Side chains at the interface of a nanobody and a DUF943 family protein

The surface this nanobody covers is built mainly from strands and loops, with a small helical contribution, and it mixes hydrophobic side chains with polar and charged ones. It belongs to the target, a DUF943 family protein from Franconibacter. All structures and outcomes here are computed predictions, untested by experiment.

Target sequence: MAAWQITRPAKIMAVNGVALFVKNIPSSDAGKIKWWNENKKLFSEKYHLMNNSDNFLIIFMDFGDGYQELPEPGWTSFDKSEDDFICFDNVKSKKRCIYKDWVFDVSGNMSKKVFINIAGKTYIQMPDGKTELAVEK

Starting nanobody: EVQLVESGGGVVQPGRSLRLSCAASGFTISTYILSWVRQAPGKGLEWIGDIITSDLIFYNPSLKSLVTISRDDSTNTLYLQMNSLRAEDTAIYYCAKSPGGFFYVYDLWGKGTLVTVSS

Predicted starting complex, target first:
Amino acid sequence: MAAWQITRPAKIMAVNGVALFVKNIPSSDAGKIKWWNENKKLFSEKYHLMNNSDNFLIIFMDFGDGYQELPEPGWTSFDKSEDDFICFDNVKSKKRCIYKDWVFDVSGNMSKKVFINIAGKTYIQMPDGKTELAVEK
Amino acid sequence: EVQLVESGGGVVQPGRSLRLSCAASGFTISTYILSWVRQAPGKGLEWIGDIITSDLIFYNPSLKSLVTISRDDSTNTLYLQMNSLRAEDTAIYYCAKSPGGFFYVYDLWGKGTLVTVSS
């Protein structure tokens, strides 16, 4: 495995509401949780996604192959259609759509706990930062 | 009061279309994940789809060709359009709110609206 692939930092490439399209999302649960912990200020201050401290939601989407053209009607690649993409009208290019790939999400509520959902697992982060697996599916 | 209220259910013939509504009060729908879920008689819950933004919608792959989810932020209302209805689409249809994730954490549910597909 190339060192470049192991150490390459995650980068936010596009935004739609509470959804962040991220290049190089860490592959492990621990990596995702670490990246979340290290970037809370970024999500709060730059993206204004945690301004309601009692309720917030952030969805991390894989940027994947990045901006693409929609498949033509009647011209299909395996398993993909126009409905599998979200398009960014502010991008002045036919390559303005991203494949919808929801990787993980983080939310908070009035309990002051943070809920981190990864691949059918829910981790609960307490106000003191302690994070434990609560639900595995 | 914070609530979700579904409407638009009823008896409909096979092959017809039906649009359900989910009116939200006490919160702004554009800041949460909203979902449609259904429960056929004697069966468990079946996820239909999630809407996160007007442009970011996820569907159950088995229902994807039959349903369309949309919302109107000006009326704070979520919609489910169903086409080519079949007897097996007979169910109670619910809308639900989640602060995050999929069906793991729905913190608000409507009472449901019954759709019966029969000749």
């Amino acid at each position: 495995m190339a060192a470049w692939q192991i150490t390459r930092p995650a980068k936010i490439m596009a935004v739609n509401g509470v959804a962040l399209f991220v290049k190089n999302i860490p592959s492990s649960d621990a990596g995702k949780i670490k990246w979340w912990n290290e970037n809370k200020k970024l999500f709060s201050e730059k993206y204004h996604l945690m301004n309601n401290s009692d309720n917030f939601l952030i969805i991390f989407m894989d940027f994947g192959d990045g901006y693409q053209e929609l498949p033509e009607p009647g011209w299909t690649s395996f398993d993909k259609s126009e409905d599998d993409f979200i398009c960014f009208d502010n991008v002045k290019s036919k390559k303005r759509c991203i494949y919808k790939d929801w990787v993980f999400d983080v939310s908070g509520n009035m309990s002051k706990k943070v809920f981190i959902n990864i691949a059918g697992k829910t981790y609960i982060q307490m106000p003191d930062g302690k994070t434990e697996l609560a639900v595995e599916k | 009061e914070v609530q979700l209220v579904e409407s638009g259910g009823g008896v409909v013939q096979p092959g017809r279309s039906l649009r359900l509504s989910c009116a939200a009060s006490g919160f702004t729908i554009s800041t949460y994940i909203l979902s449609w879920v259904r429960q056929a008689p004697g069966k468990g819950l079946e996820w239909i789809g999630d809407i996160i933004t007007s442009d970011l919608i996820f569907y159950n792959p088995s229902l994807k060709s039959l349903v369309t989810i949309s919302r109107d932020d000006s009326t704070n209302t979520l919609y489910l359009q169903m086409n080519s209805l079949r007897a097996e689409d007979t169910a109670i249809y619910y809308c639900a709110k989640s602060p995050g994730g999929f069906f793991y954490v729905y913190d608000l549910w409507g009472k449901g609206t019954l759709v019966t597909v029969s000749s």

Residues are numbered sequentially along each chain, not by an antibody convention. Each trial mutates the incumbent, the best design so far, and is judged against it.

1. With the starting design as the baseline, phenylalanine 58 to methionine sharply lowers predicted affinity. In the binder's CDR2 loop, Phe58 rests against the target's Met61, Lys100 and Trp102, whereas the mutant cannot be placed reliably. Methionine is also hydrophobic, so the broad, rigid ring is probably what matters. Phe58 stays.

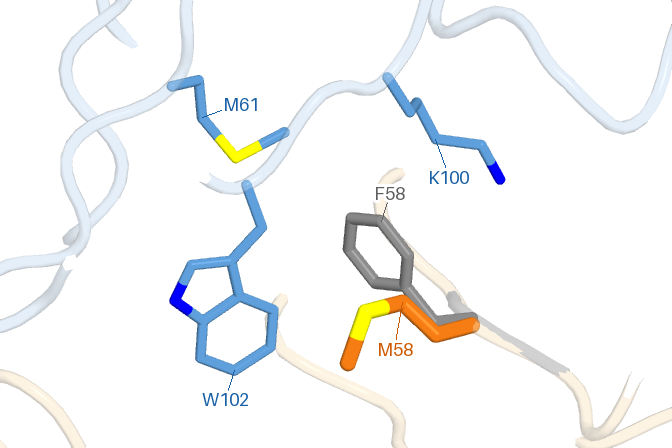
Phenylalanine 58 to methionine, overlaid on the earlier pose, with the old side chain in gray, the new in orange, and target Met61, Lys100 and Trp102 in blue. Each close-up shows one of several predicted models, with close polar atoms joined by dashes; some don't hold up in repeat predictions, and the text doesn't count them.

2. This trial tries threonine 53 to glutamine; predicted binding drops. Thr53, in CDR2, hydrogen-bonds to the target's Asn16. Glutamine can form such bonds too, but may reach too far, and the mutant's position on the target is uncertain. Threonine is retained.

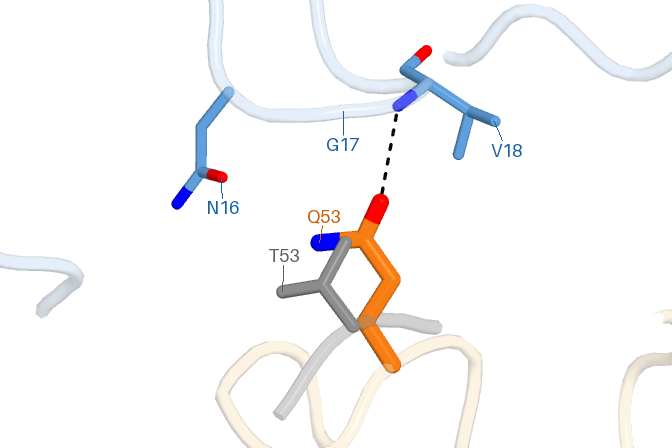
Threonine 53 to glutamine, with target Asn16, Gly17 and Val18.

3. As for phenylalanine 102 to valine, the mutant is predicted to bind far more loosely. The binder's Phe102, in CDR3, has no consistent target partner, yet valine leaves the complex without a dependable arrangement. The contacts do not explain this loss, and the mutation is dropped.

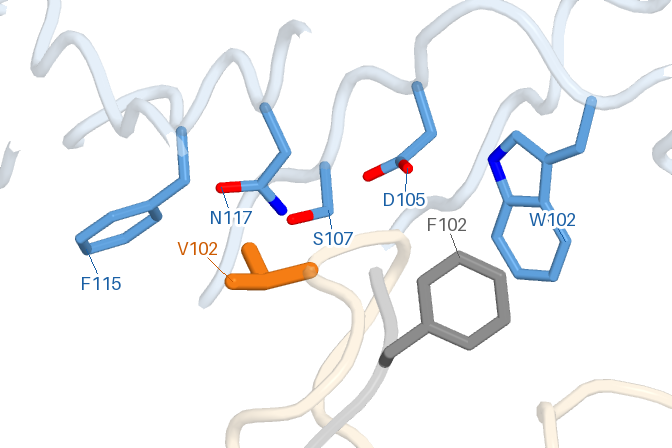
Phenylalanine 102 to valine, overlaid on the earlier pose, with target Trp102, Asp105, Ser107, Phe115 and Asn117.

4. The isoleucine 33 to leucine variant is expected to bind much worse. Ile33, in CDR1, lies against the target's Leu57 and Trp102; with leucine, no clear binding mode emerges. The two side chains are isomers that branch at different carbons, which suggests a fit that depends on shape. Ile33 remains.

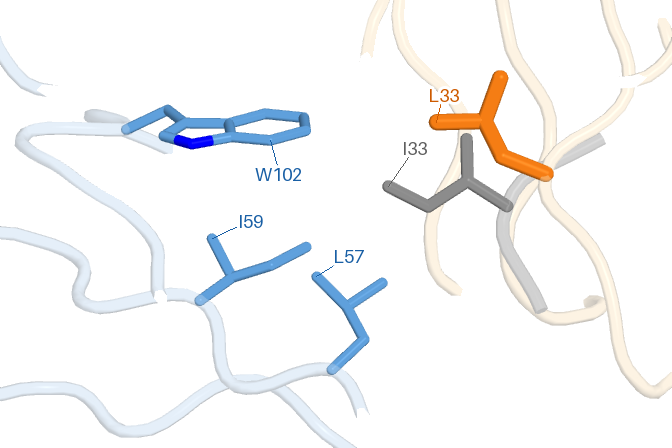
Isoleucine 33 to leucine, with target Leu57, Ile59 and Trp102.

5. Relative to the incumbent, threonine 53 to tyrosine greatly lowers computed affinity. Tyrosine keeps a hydroxyl but carries it on a long ring, and the mutant has no trustworthy placement. Together with glutamine, this suggests that the hydrogen bond from CDR2 to the target's Asn16 needs a compact partner. The starting design stands.

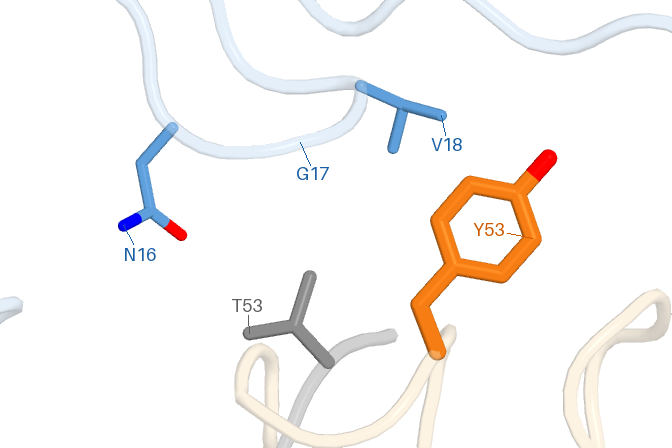
Threonine 53 to tyrosine, with target Asn16, Gly17 and Val18.

6. Next comes proline 99 to tyrosine; modelled binding rises. Pro99, in CDR3, only grazes the target's Leu57 and Ser107. Tyrosine brushes these as well as Asn55, Gly108 and Asn109. All these contacts are light, so the gain may reflect either longer reach or a backbone freed from proline's ring. This variant becomes the incumbent.

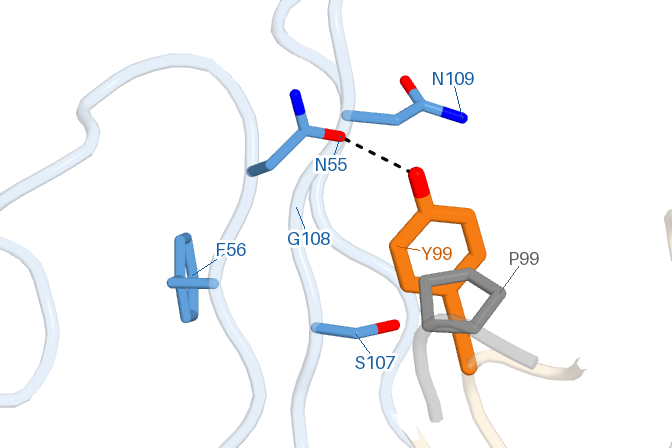
Proline 99 to tyrosine, with target Asn55, Phe56, Ser107, Gly108 and Asn109.

7. On this new background, isoleucine 33 to leucine gives far looser predicted binding. Ile33 now sits against the target's Ile59 as well as Leu57 and Trp102, while the leucine mutant again lacks a reliable position. The change in CDR3 apparently does not relax the shape requirement in CDR1, and isoleucine is kept.

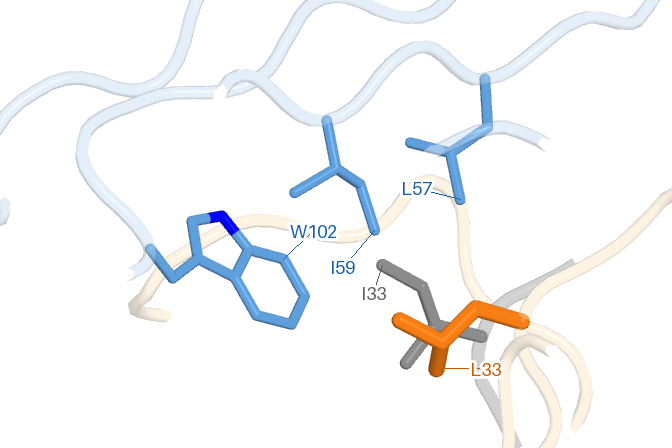
Isoleucine 33 to leucine, with target Leu57, Ile59 and Trp102.

8. The leucine 56 to phenylalanine variant is predicted to bind much worse. Leu56, in CDR2, nestles among the target's Met61, Ile86 and Lys100. No convincing complex forms with phenylalanine, plausibly because the larger, stiffer side chain crowds a space that leucine already fills. Leu56 stays.

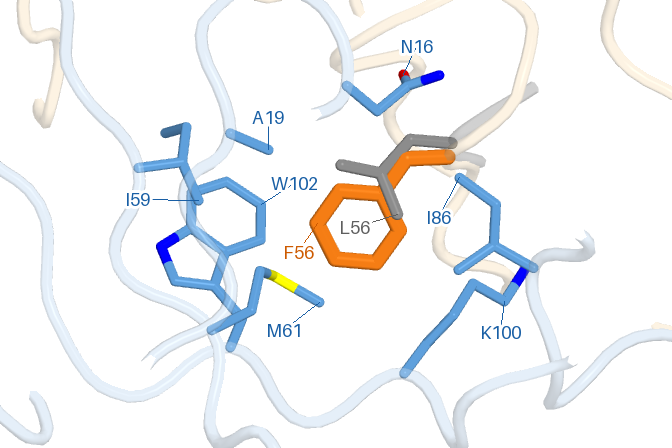
Leucine 56 to phenylalanine, overlaid on the earlier pose, with target Asn16, Ala19, Ile59, Met61, Ile86, Lys100 and Trp102.

9. Against the incumbent, isoleucine 52 to leucine steeply lowers predicted affinity. Ile52, in CDR2, presses on the target's Trp102, and the mutant's placement is unresolved. As at binder position 33, moving a branch may spoil the fit against the tryptophan ring. The mutation is discarded.

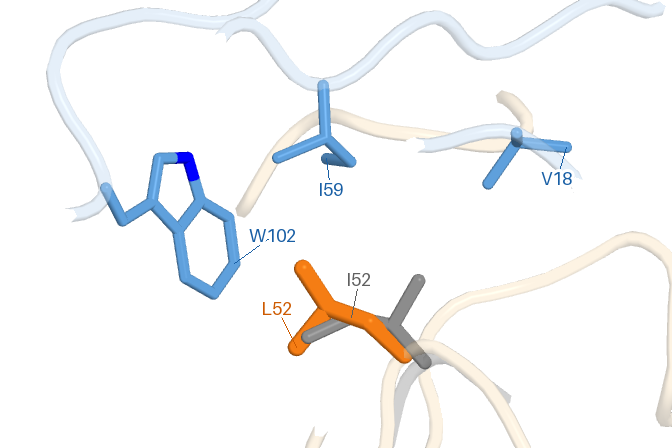
Isoleucine 52 to leucine, overlaid on the earlier pose, with target Val18, Ile59 and Trp102.

10. This trial tries phenylalanine 103 to lysine; computed binding rises. Phe103, in CDR3, makes no lasting target contact, whereas lysine lies against the target's Trp102. A long hydrocarbon stem and a positive tip can both suit an aromatic ring. However, the binder also shifts and its Phe102 gains contact with the target's Thr122, so the benefit may be partly indirect. Lys103 joins Tyr99 in the incumbent.

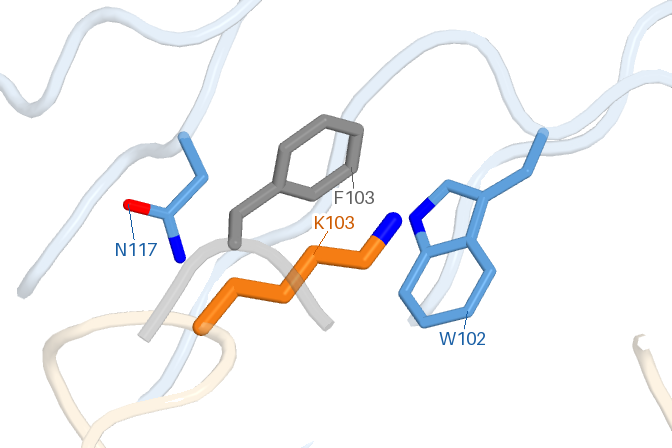
Phenylalanine 103 to lysine, with the old binder overlaid on the new pose beside target Trp102 and Asn117.

11. As for tyrosine 99 to arginine, the mutant is predicted to bind more tightly. In the incumbent, Tyr99 rests on the target's Asn109 and hydrogen-bonds to it. Arginine instead makes a backbone hydrogen bond with the target's Ser107 and lies against Phe115, whose ring may suit its flat, charged end. The binder shifts again, its Phe102 and Lys103 losing their respective contacts with target Thr122 and Trp102. Arg99 and Lys103 are carried forward.

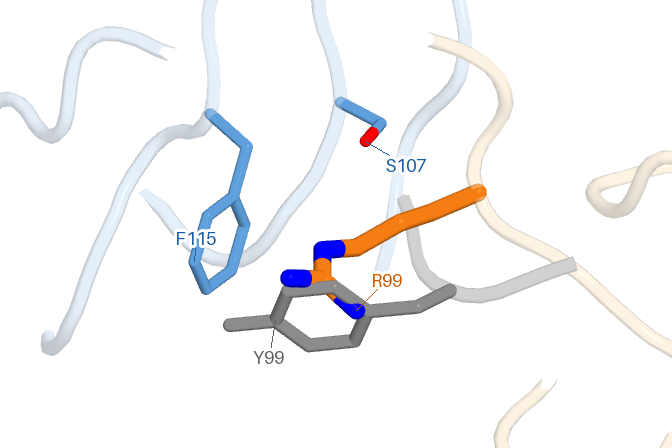
Tyrosine 99 to arginine, with the old binder overlaid on the new pose beside target Ser107 and Phe115.

12. The phenylalanine 102 to threonine variant is expected to bind worse. The binder's Phe102 now leans on the target's Gly120, while threonine merely skims Asn117 and Thr122. Both valine and threonine are small and branch next to the backbone, so lost bulk or an altered loop shape could be responsible. Phenylalanine remains.

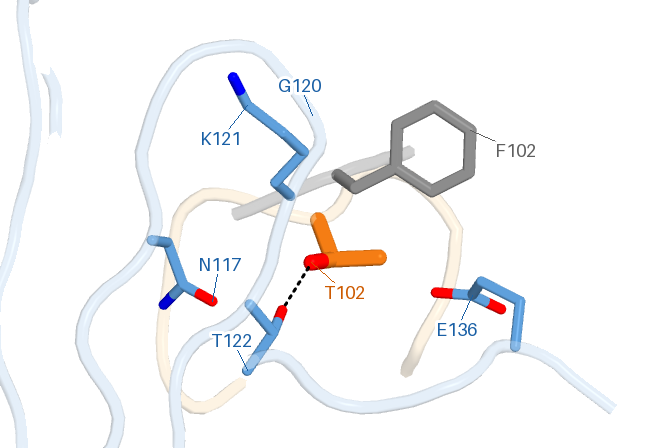
Phenylalanine 102 to threonine, with target Asn117, Gly120, Lys121, Thr122 and Glu136.

13. With the incumbent as the baseline, aspartate 55 to glycine greatly lowers modelled affinity. Asp55, in CDR2, hydrogen-bonds to the target's Asn16 and sits against Ile86; the mutant finds no well-defined position. Glycine removes the side chain and probably loosens the loop as well. Asp55 is retained.

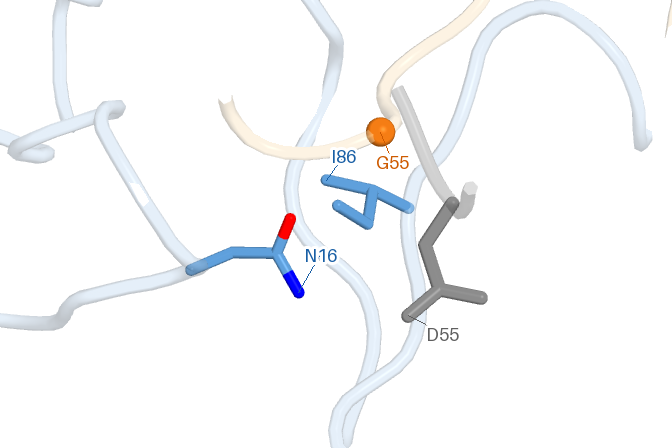
Aspartate 55 to glycine, overlaid on the earlier pose, with target Asn16 and Ile86.

14. Isoleucine 33 to leucine is tried alongside Arg99 and Lys103; predicted binding drops sharply. Ile33 still contacts the target's Leu57 and Trp102, and leucine again leaves the complex uncertain. The same result on three backgrounds points to a local preference, and isoleucine stays.

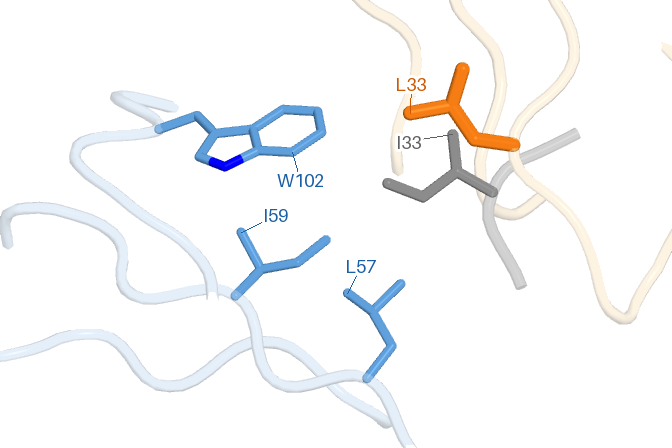
Isoleucine 33 to leucine, with target Leu57, Ile59 and Trp102.

15. With glycine 101 to arginine, the nanobody is predicted to bind far more loosely. Gly101, in CDR3, lightly touches the target's Asp105 and Asn117, while arginine makes fuller contact with Asn117. That does not explain the loss; perhaps the loop needs glycine's small size or backbone freedom. Gly101 is kept.

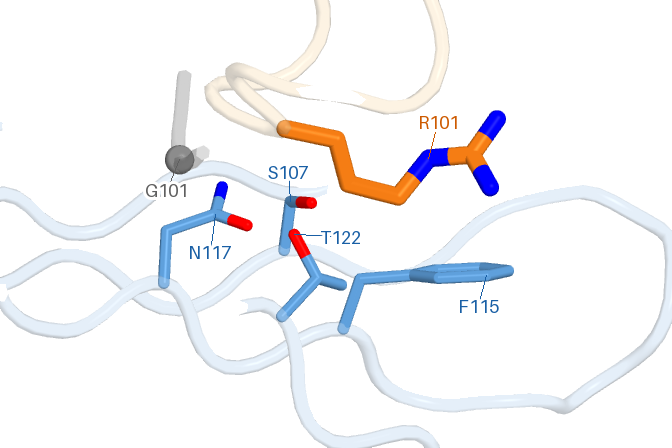
Glycine 101 to arginine, with the old binder overlaid on the new pose beside target Ser107, Phe115, Asn117 and Thr122.

16. The tyrosine 104 to lysine variant is expected to bind about the same. Neither side chain at this CDR3 position engages the target consistently, which fits a neutral result. The salt bridge from the binder's framework Lys64 to the target's Asp84 disappears without an evident net cost. The incumbent is unchanged.

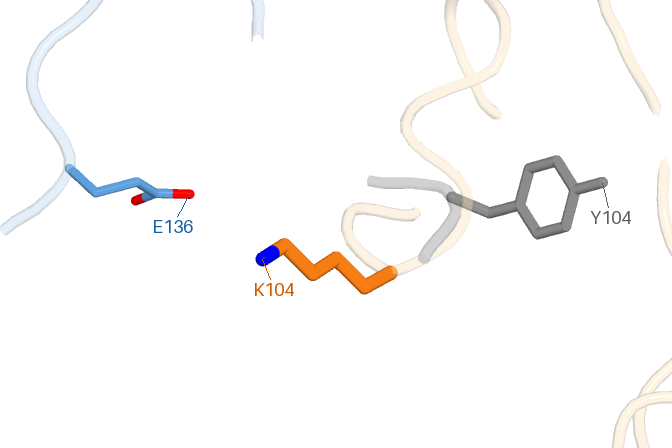
Tyrosine 104 to lysine, with the old binder overlaid on the new pose beside target Glu136.

The best design overall is that of trial 11, which differs from the start by proline 99 to arginine and phenylalanine 103 to lysine. It is predicted to bind far better than the starting nanobody, and its interface is modelled with moderate confidence.

Final nanobody: EVQLVESGGGVVQPGRSLRLSCAASGFTISTYILSWVRQAPGKGLEWIGDIITSDLIFYNPSLKSLVTISRDDSTNTLYLQMNSLRAEDTAIYYCAKSRGGFKYVYDLWGKGTLVTVSS

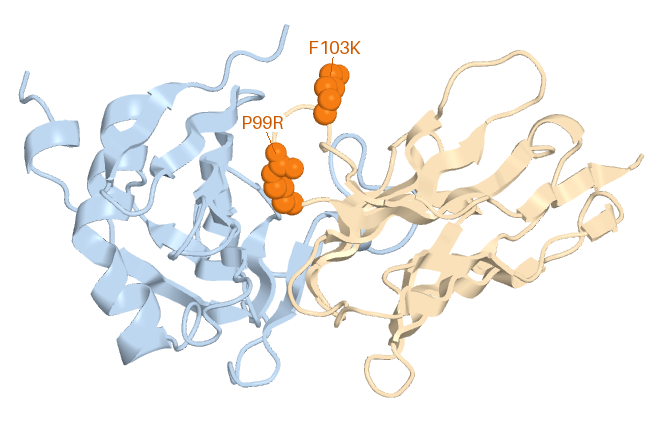
The whole final complex, with the target in pale blue, the binder in pale orange, and the side chains that differ from the start as orange spheres.

For this target, the predictions favor a closely fitted hydrophobic core. Binder Ile33, Ile52 and Phe58 gather around the target's Trp102, while binder Leu56 meets target Met61, Ile86 and Lys100. Beside this core, short polar side chains are preferred at binder positions 53 and 55, where threonine and aspartate hydrogen-bond to the target's Asn16.

In CDR3, the predictions favor arginine at 99 against the target's Phe115, glycine at 101, phenylalanine at 102, and lysine over phenylalanine at 103, although that lysine has no steady contact in the final complex. Position 104 accepts tyrosine or lysine. They argue against large side chains at binder positions 53 and 101, glycine at 55, small branched residues at 102, and seemingly conservative swaps in the core, where shape appears to matter as much as hydrophobicity.